# Reshaping an antibody against a secondary thiamine-phosphate synthase

Target sequence: MVQTQTITLDSDGGFATINVTDPLRELLAASGIRAGLATVYYQHTTGGVLVTEQEAGVLADLEDVLQELIPVERDYRHHLRAVDFNGHAHIRAALFGPSVTIPVADGQLLLGRYQEILVLDMQTERAPRSVVLQILGE

Starting antibody Fv: VH: EVQLVQSGAEVKKPGASVKVSCKASGYTFTHYSMYWVRQAPGQGLEWIGEIWIEEGVKNFNEKFKSRATLTVDTSTSTAYLELSSLRSEDTAVYYCARGFLMAYWGQGTLVTVSS VL: DIQMTQSPSSLSASVGDRVTITCKASQNIKDYLAWFQQKPGKAPKGLIYSARFLFSGVPSRFSGSGSGTDFTLTISSLQPEDFATYYCQQYNSLPLTFGQGTKVEIK

Modelled complex:
Amino acid sequence: MVQTQTITLDSDGGFATINVTDPLRELLAASGIRAGLATVYYQHTTGGVLVTEQEAGVLADLEDVLQELIPVERDYRHHLRAVDFNGHAHIRAALFGPSVTIPVADGQLLLGRYQEILVLDMQTERAPRSVVLQILGE
Amino acid sequence: EVQLVQSGAEVKKPGASVKVSCKASGYTFTHYSMYWVRQAPGQGLEWIGEIWIEEGVKNFNEKFKSRATLTVDTSTSTAYLELSSLRSEDTAVYYCARGFLMAYWGQGTLVTVSS
Amino acid sequence: DIQMTQSPSSLSASVGDRVTITCKASQNIKDYLAWFQQKPGKAPKGLIYSARFLFSGVPSRFSGSGSGTDFTLTISSLQPEDFATYYCQQYNSLPLTFGQGTKVEIK
């Protein structure tokens, strides 16, 4: 059995984190699936999906480390073709990846106590963002 | 520290050429674009053109394209603007500015064109 | 060419005032707008890119908003060092173009 939902998120961009754990739990509950795999897929090249602790210090440290390693204020070659000056977002996104997979058992996501599923949007332009939630199982 | 140090003021006659230099320090010169902008006395800012140094890509404001030449010397980390066929209307302060999006500017070079 | 029009041309304000400057593009430039500050006799300095993000080292009293054709620079509490001329600049398409400037003067 496969249940799929696409959600649209309004995002300010820059370094925006959006928690999608509860939307995924709601899809799981509505699906009736008891065992399988759940996936979250970010349908853009300028962000990714993380499973991490949603704690202000961790998120601030993540932003600081990304700024040190892959700074926003740099001339990436991508800027020769794109005027939104978002080269950092593409490179950071490629390192995170666009998706995560969460095991499902007993009708529950097998997340640890401090694990949350966060969409990270680093695009510079404000726009609606598309996130796919998909559950496969029985 | 990013620094852009420009050559000194110039006085030219109509029809002459001027070459303004911009020496960069504090960063990897070839990894950033260089912009050229001018400001006539009491006036606003006017984009002349830009060079993406490692890539060799140049973009010009069409107004200047026939008279402006952008070059670099990577061994000295120096960018150059040459403007030919000068007219009195070309009297301005000429600035270099480094990408990302003109974040850092040189101190400016006054070019005065008078007979 | 995309024409950038600023309002007002000049304003007088006191230290501590909230100051708002507007910039209008002749066509849709999405968020591809920067703001610059220029003090008399000095080179311009970058303030904001992508309509709303501060360049590194810019004080948080500066903010930008807007998209499409209408943009705003706000100084939440004017400081003595903020008396300057402010320029918007679009980078949606070549040629890059600047607004005519807004002079912020001490009252």
């Amino acid at each position: 059995m496969v249940q799929t939902q696409t959600i649209t998120l309004d995002s300010d961009g820059g370094f925006a984190t959006i928690n999608v754990t509860d939307p995924l739990r709601e899809l799981l509950a509505a699906s009736g699936i008891r065992a399988g795999l759940a996936t979250v897929y970010y349908q853009h090249t300028t962000g990714g999906v993380l499973v991490t602790e949603q704690e202000a210090g961790v998120l601030a440290d993540l932003e600081d480390v990304l700024q040190e390693l892959i700074p926003v204020e740099r001339d990436y070659r991508h800027h020769l073709r794109a005027v939104d000056f978002n080269g950092h977002a593409h490179i950071r996104a490629a390192l995170f990846g666009p998706s995560v997979t969460i095991p499902v058992a007993d009708g529950q996501l097998l997340l640890g106590r401090y694990q949350e599923i966060l969409v990270l949007d680093m695009q510079t332009e404000r726009a609606p963002r598309s996130v796919v939630l998909q559950i496969l199982g029985e | 520290e990013v620094q852009l140090v420009q050559s000194g003021a110039e006085v030219k006659k109509p029809g002459a050429s001027v070459k303004v230099s911009c020496k960069a320090s504090g960063y990897t010169f070839t990894h950033y674009s260089m912009y050229w902008v001018r400001q006539a006395p009491g006036q606003g800012l006017e984009w002349i053109g830009e060079i993406w140094i490692e890539e060799g890509v140049k973009n010009f404001n069409e107004k200047f394209k026939s008279r402006a030449t952008l070059t670099v010397d990577t061994s000295t980390s120096t960018a150059y603007l040459e403007l030919s066929s000068l007219r009195s209307e070309d009297t301005a302060v000429y600035y270099c500015a480094r990408g990302f999006l003109m974040a850092y500017w040189g101190q400016g070079t006054l070019v005065t064109v008078s007979s | 060419d995309i024409q950038m029009t600023q309002s007002p041309s000049s304003l007088s304000a006191s230290v501590g005032d909230r100051v708002t400057i507007t910039c209008k593009a002749s066509q849709n430039i999405k968020d591809y707008l920067a703001w610059f500050q220029q003090k008399p006799g000095k080179a311009p300095k970058g303030l904001i890119y992508s309509a709303r993000f501060l360049f590194s080292g810019v004080p948080s009293r500066f903010s930008g908003s807007g998209s499409g054709t209408d943009f705003t620079l706000t100084i939440s509490s004017l400081q003595p060092e903020d008396f300057a001329t402010y320029y918007c600049q679009q980078y949606n398409s070549l040629p890059l173009t600047f607004g005519q400037g807004t002079k912020v003067e001490i009252k």

The target is a secondary thiamine-phosphate synthase enzyme from unclassified Chloroflexota. The site runs from a loop at V72 to Y76, through helical R77, H79 and L80, to a loop at V83 to F85. Loops at D12 to G14 and T124 to R126 complete it.

Antibody residues carry a VH or VL label and are numbered sequentially along each chain, while unlabelled residues belong to the target. Each variant is compared with the parent sequence, the best design so far. All structures and binding effects here are computed rather than measured, and may be mistaken.

## 1. VL R52->I and VL S56->G

Problem: What do VL R52->I and VL S56->G do together in CDR-L2?

Solution: Computed binding is about level, so the parent sequence stays. Isoleucine still touches R126 but loses arginine's hydrogen bonds to the D12 and T124 backbones. Relief of charge repulsion with R126 may offset that loss. Glycine preserves the backbone hydrogen bond to E73.

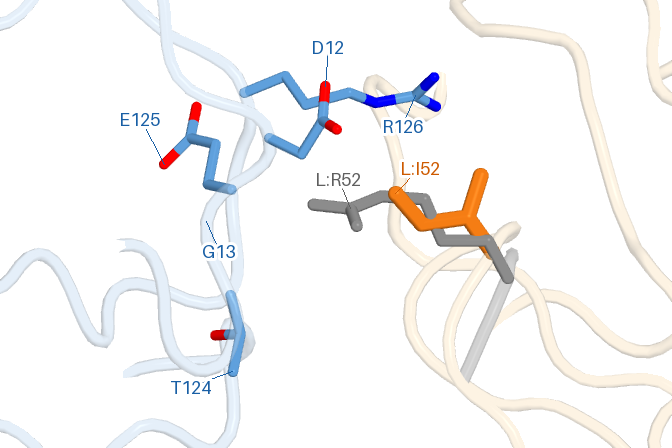
VL R52->I near D12, T124 and R126, with the old side chain gray, the new one orange and target residues blue. These views use one predicted model apiece and draw its polar contacts as dashes; the discussion ignores those that don't recur across predictions.

## 2. VL R52->E and VL F55->L

Problem: How does CDR-L2 respond to VL R52->E with VL F55->L?

Solution: The pair is expected to reduce affinity. Glutamate forms a salt bridge with R126 but gives up the bonds to the D12 and T124 backbones, and leucine loses a faint contact with E73. The new charge pair apparently cannot cover the losses, though either mutation could be responsible.

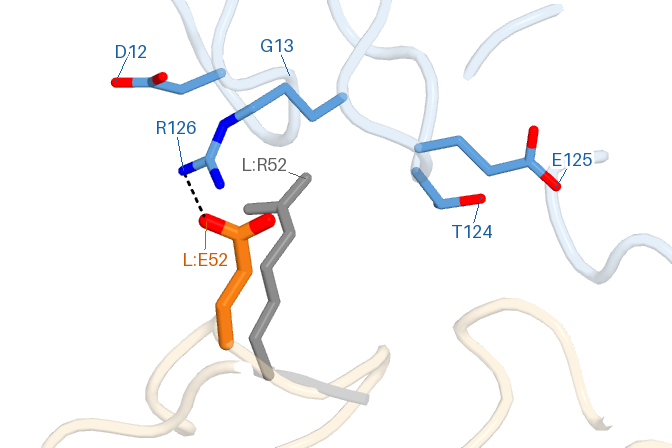
VL R52->E beside D12, T124 and R126.

## 3. VL Y91->H

Problem: What happens with VL Y91->H in CDR-L3?

Solution: Computed binding goes down. Both rings rest against F85, so the contacts alone do not explain the drop. The smaller, more polar histidine may be a poorer partner for a hydrophobic phenyl ring.

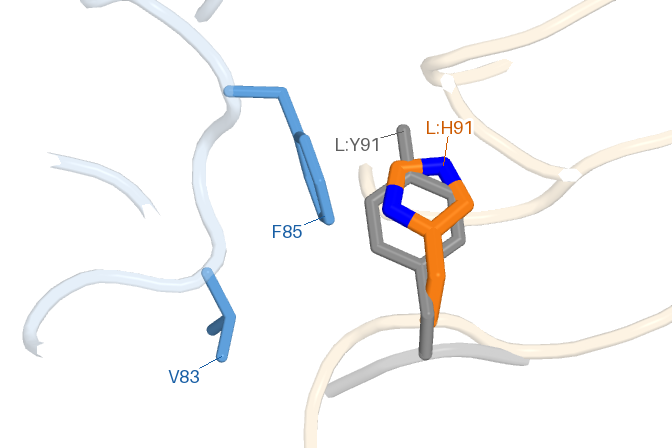
VL Y91->H with V83 and F85.

## 4. VL D31->N

Problem: Does removing a charge from CDR-L1 with VL D31->N matter?

Solution: The mutation is expected to enhance affinity and joins the parent sequence. Aspartate only grazes T124, E125 and R126, whereas asparagine settles against E125. A neutral amide of similar size probably approaches this acidic residue more easily than a negative carboxylate can.

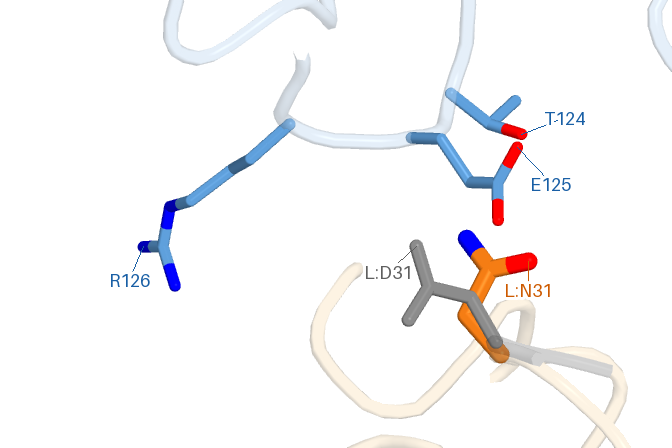
VL D31->N alongside T124, E125 and R126.

## 5. VH S33->A

Problem: What is the effect of deleting a CDR-H1 hydroxyl with VH S33->A?

Solution: The variant is about equal by the score and is not adopted. The side-chain hydrogen bond to D75 disappears, while the one from the antibody backbone survives. The hydroxyl therefore seems to add little.

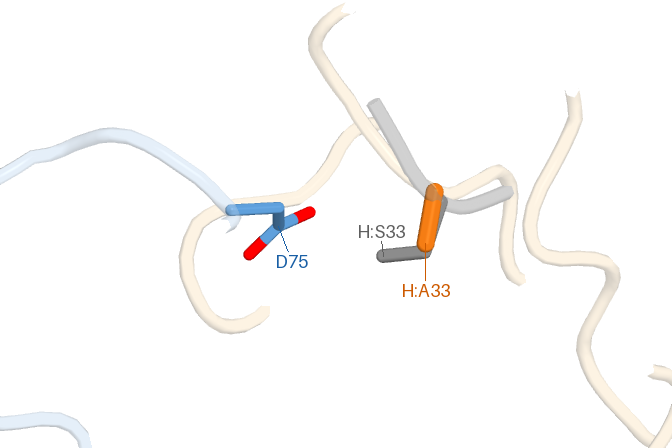
VH S33->A next to D75.

## 6. VL R52->N

Problem: How does a short amide fare in CDR-L2, through VL R52->N?

Solution: It is inferior by the score. Asparagine merely brushes R126 and loses the hydrogen bonds to the D12 and T124 backbones. Arginine's reach seems useful despite the nearby positive charge. The isoleucine variant loses these bonds too yet holds level, perhaps through firmer contact with R126 or its accompanying mutation.

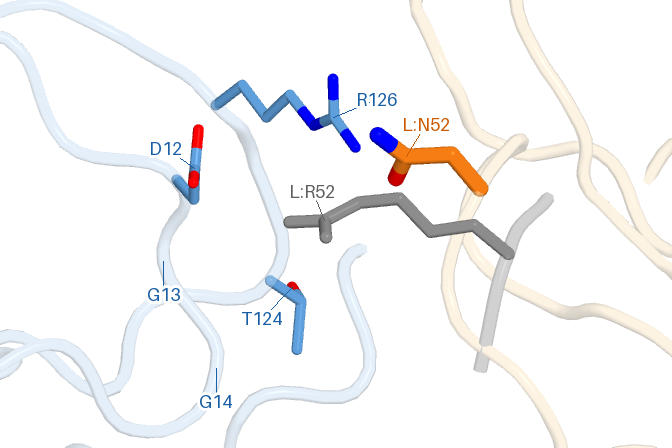
VL R52->N near D12, T124 and R126.

## 7. VH F100->K

Problem: What follows when VH F100->K puts a charge in CDR-H3?

Solution: Computed binding falls. Phenylalanine nestles among V72, E73, R74, H79 and F85, but lysine retains only F85. A flexible, charged chain probably cannot fill this space as a flat, nonpolar ring does.

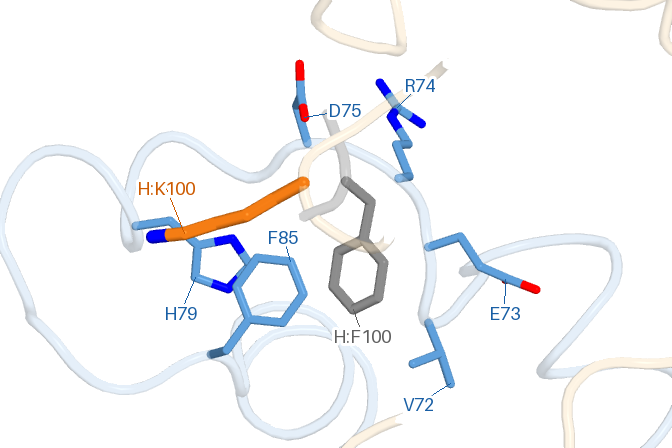
VH F100->K among V72, E73, R74, H79 and F85.

## 8. VL Y32->N and VL Y91->H

Problem: What if VL Y32->N in CDR-L1 accompanies VL Y91->H in CDR-L3?

Solution: The combination is expected to reduce affinity. Asparagine scarcely reaches V83 and D84, which tyrosine lies against, while histidine stays on F85. VL Y91->H is already unfavorable alone, so asparagine's share is uncertain.

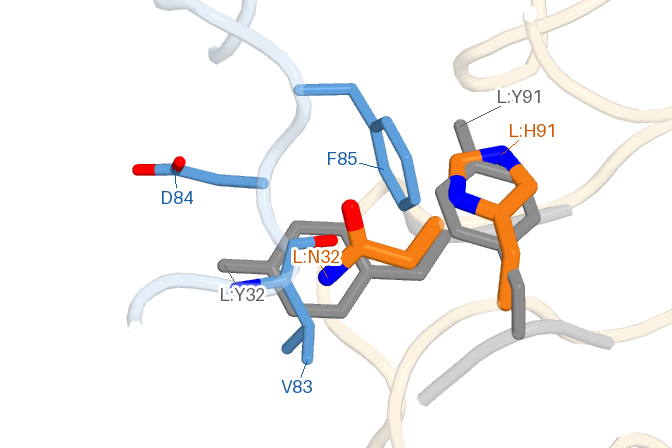
VL Y32->N and VL Y91->H with V83, D84 and F85.

## 9. VL F55->W

Problem: How does the larger ring of VL F55->W affect CDR-L2?

Solution: The variant is inferior by the score. Tryptophan makes fuller contact with E73, but neighboring VL S56 loses its hydrogen bonds to that residue. The added bulk may disturb the local polar arrangement.

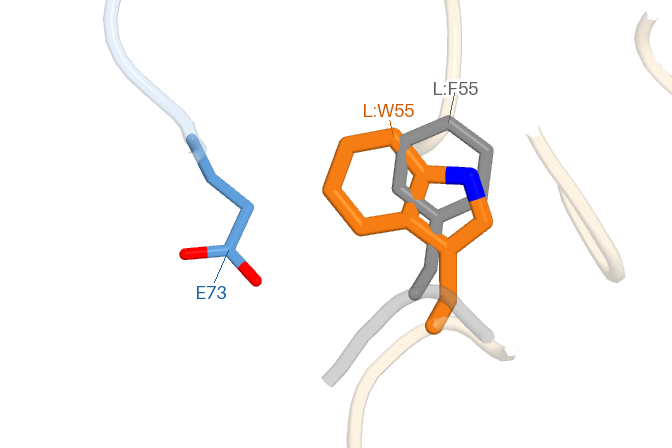
VL F55->W beside E73.

## 10. VH W52->V

Problem: What does VH W52->V do in CDR-H2?

Solution: Computed binding goes down sharply. Tryptophan spans D75, H79 and L80, whereas valine reaches only L80. The side-chain hydrogen bond from VH S33 to D75 also goes. The broad indole appears to bridge the target's loop and helix in a way a small hydrophobic group cannot.

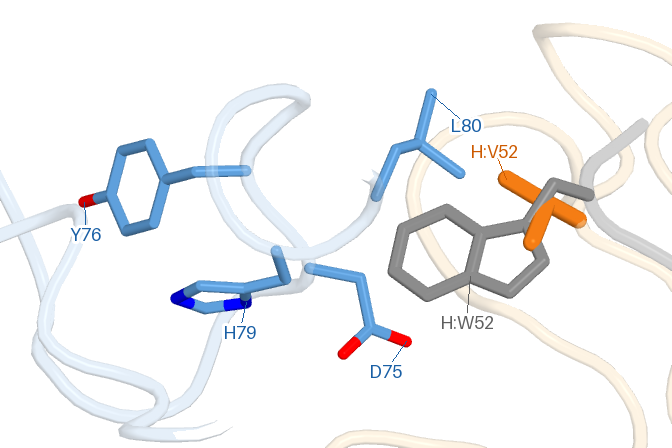
VH W52->V with D75, Y76, H79 and L80.

## 11. VH L101->Y and VL S50->Y

Problem: What comes of adding tyrosines through VH L101->Y in CDR-H3 and VL S50->Y in CDR-L2?

Solution: They are expected to reduce affinity greatly. VH Y101 meets V72 and E73 and hydrogen-bonds to the F85 backbone, replacing leucine's nonpolar contact with F85. VL Y50 presses against T124 and E125, where serine hardly engages the target.

Meanwhile, VH W52 loses H79 and VH F100 loses V72. The new rings may displace existing anchors, but their individual effects cannot be separated.

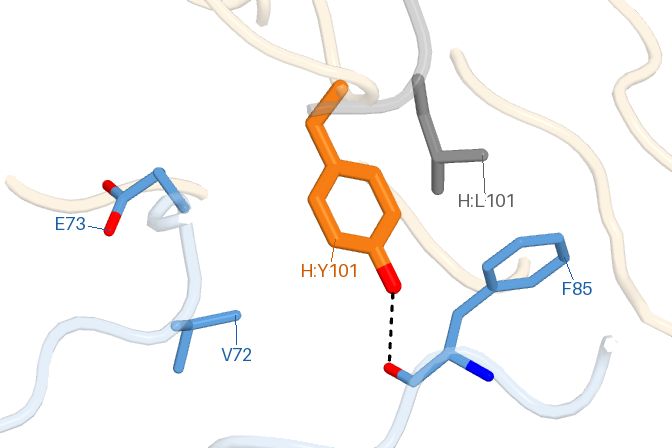
VH L101->Y near V72, E73 and F85.

## 12. VH F100->Y and VL Y91->W

Problem: How do the aromatic swaps VH F100->Y and VL Y91->W play out in the CDR3 loops?

Solution: The pair is inferior by the score. VH Y100 hydrogen-bonds to the V72 backbone and keeps E73, H79 and F85, but loses R74. VL W91 still meets F85, while VH L101 no longer does. Either enlarged side chain could be crowding this region.

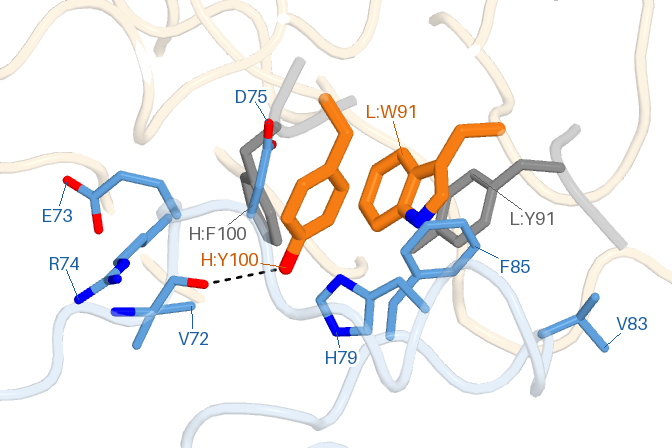
VH F100->Y and VL Y91->W around V72, R74, H79 and F85.

## 13. VL Y49->L

Problem: What does the framework mutation VL Y49->L change?

Solution: Computed binding drops steeply. Tyrosine sits against V72, and leucine keeps only a glancing contact. The ring's reach may matter, although this small contact change does not fully explain such a large effect.

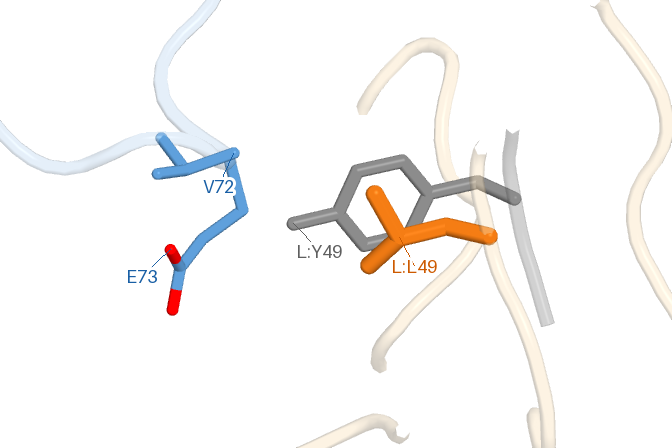
VL Y49->L next to V72 and E73.

## 14. VH W52->L and VL F53->L

Problem: How do leucines fare in the CDR2 loops, with VH W52->L and VL F53->L?

Solution: The variant is expected to reduce affinity. VH L52 loses H79 and only skims D75 and L80, and VH V57 also comes away from L80. VL L53 preserves the contacts with G14 and T124. That suggests the missing tryptophan is the problem, though this variant does not isolate it.

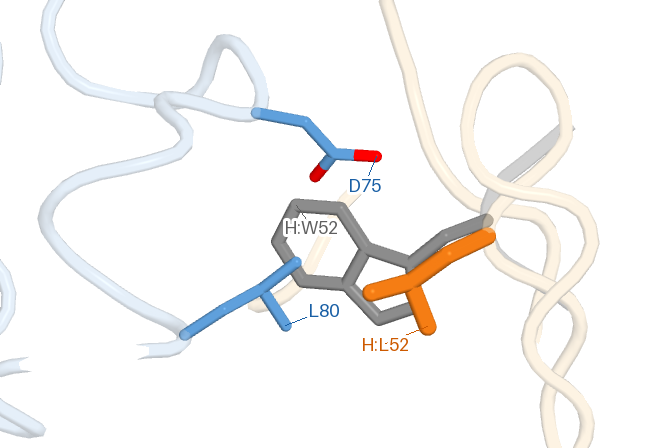
VH W52->L near D75 and L80, with the old binder laid onto the new pose.

## 15. VL F55->D

Problem: What happens when VL F55->D places an acid in CDR-L2?

Solution: Computed binding goes down. The light contact with E73 vanishes, as does the backbone hydrogen bond from VL S56 to E73. Repulsion between the acids may contribute. Since tryptophan also fares poorly, phenylalanine may simply be a good fit for supporting this loop.

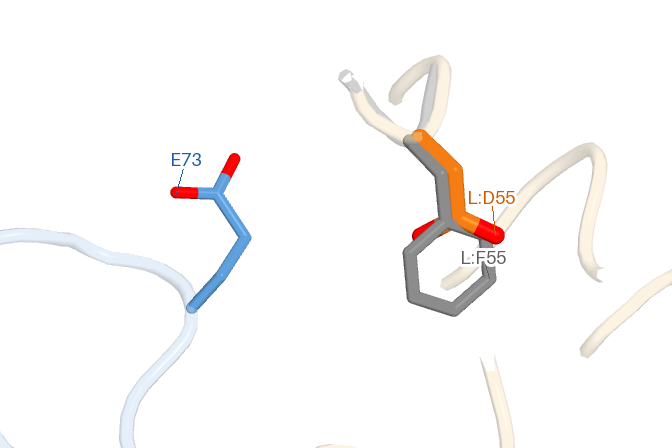
VL F55->D beside E73.

## 16. VL Y32->H and VL L94->K

Problem: What results from VL Y32->H in CDR-L1 with VL L94->K in CDR-L3?

Solution: The variant is superior by the score, and both mutations enter the parent sequence. Histidine keeps tyrosine's contact with D84 but lets go of V83. Neither leucine nor lysine at VL position 94 touches the target consistently. A polar imidazole may suit acidic D84, but the contacts do not explain the gain, and neither mutation can take sole credit.

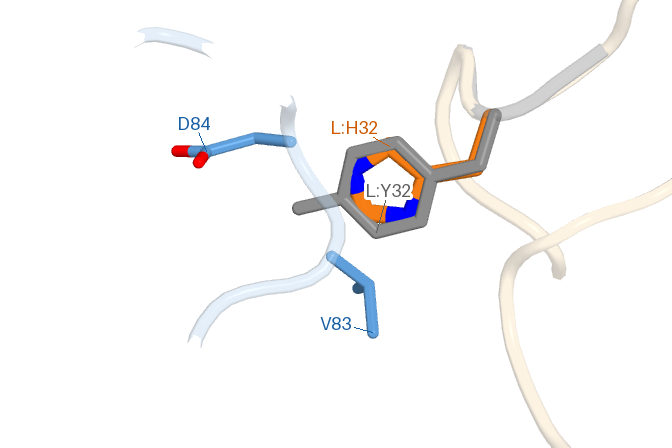
VL Y32->H with V83 and D84.

## 17. VH S33->A

Problem: How does VH S33->A behave in the updated parent sequence?

Solution: Computed binding is again essentially unchanged, and serine stays. Alanine keeps the backbone hydrogen bond to D75 and loses the side-chain one, reinforcing the idea that this hydroxyl is dispensable.

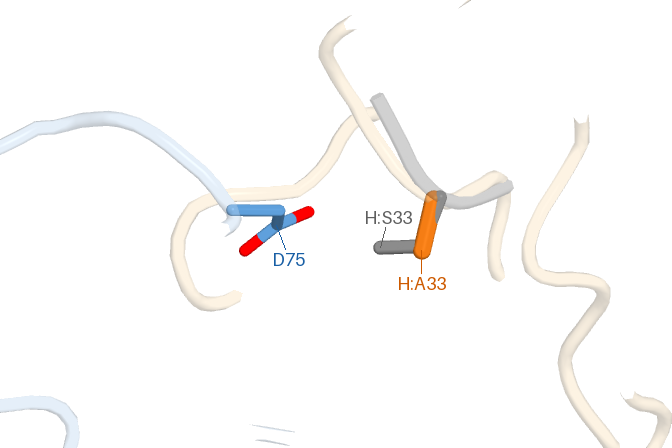
VH S33->A alongside D75.

## The resulting design

The best design carries VL D31->N, VL Y32->H and VL L94->K, and is predicted to bind better than the start.

Final sequence: VH: EVQLVQSGAEVKKPGASVKVSCKASGYTFTHYSMYWVRQAPGQGLEWIGEIWIEEGVKNFNEKFKSRATLTVDTSTSTAYLELSSLRSEDTAVYYCARGFLMAYWGQGTLVTVSS VL: DIQMTQSPSSLSASVGDRVTITCKASQNIKNHLAWFQQKPGKAPKGLIYSARFLFSGVPSRFSGSGSGTDFTLTISSLQPEDFATYYCQQYNSKPLTFGQGTKVEIK

Its interface is modelled with moderate confidence. In this structure, VL N31 hydrogen-bonds to both the backbone and side chain of T124, and VH W52 also reaches Y76.

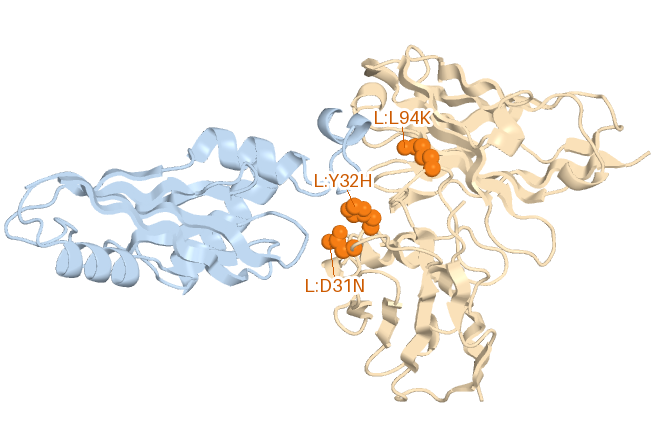
The final complex, with the target pale blue, the binder pale orange and side chains that differ from the start as orange spheres.

## What this target wants

The predictions favor an aromatic core: VH W52 across D75, H79 and L80, VH F100 among E73, R74, H79 and F85, VL Y91 against F85, and framework VL Y49 against V72. VH E54 and VH E55 form salt bridges with R77, although no variant tests them.

Around that core, they favor neutral VL N31 near T124 and E125, and VL H32 beside D84 when paired with VL K94. No tested replacement improves on VL R52 or VL F55, while VH position 33 accepts serine or alanine.

They argue against swapping the core rings for smaller or charged groups, placing acids near E73 or E125, and adding bulk around CDR-H3. A new salt bridge or hydrogen bond does not guarantee better predicted binding, especially when existing contacts are lost along the way.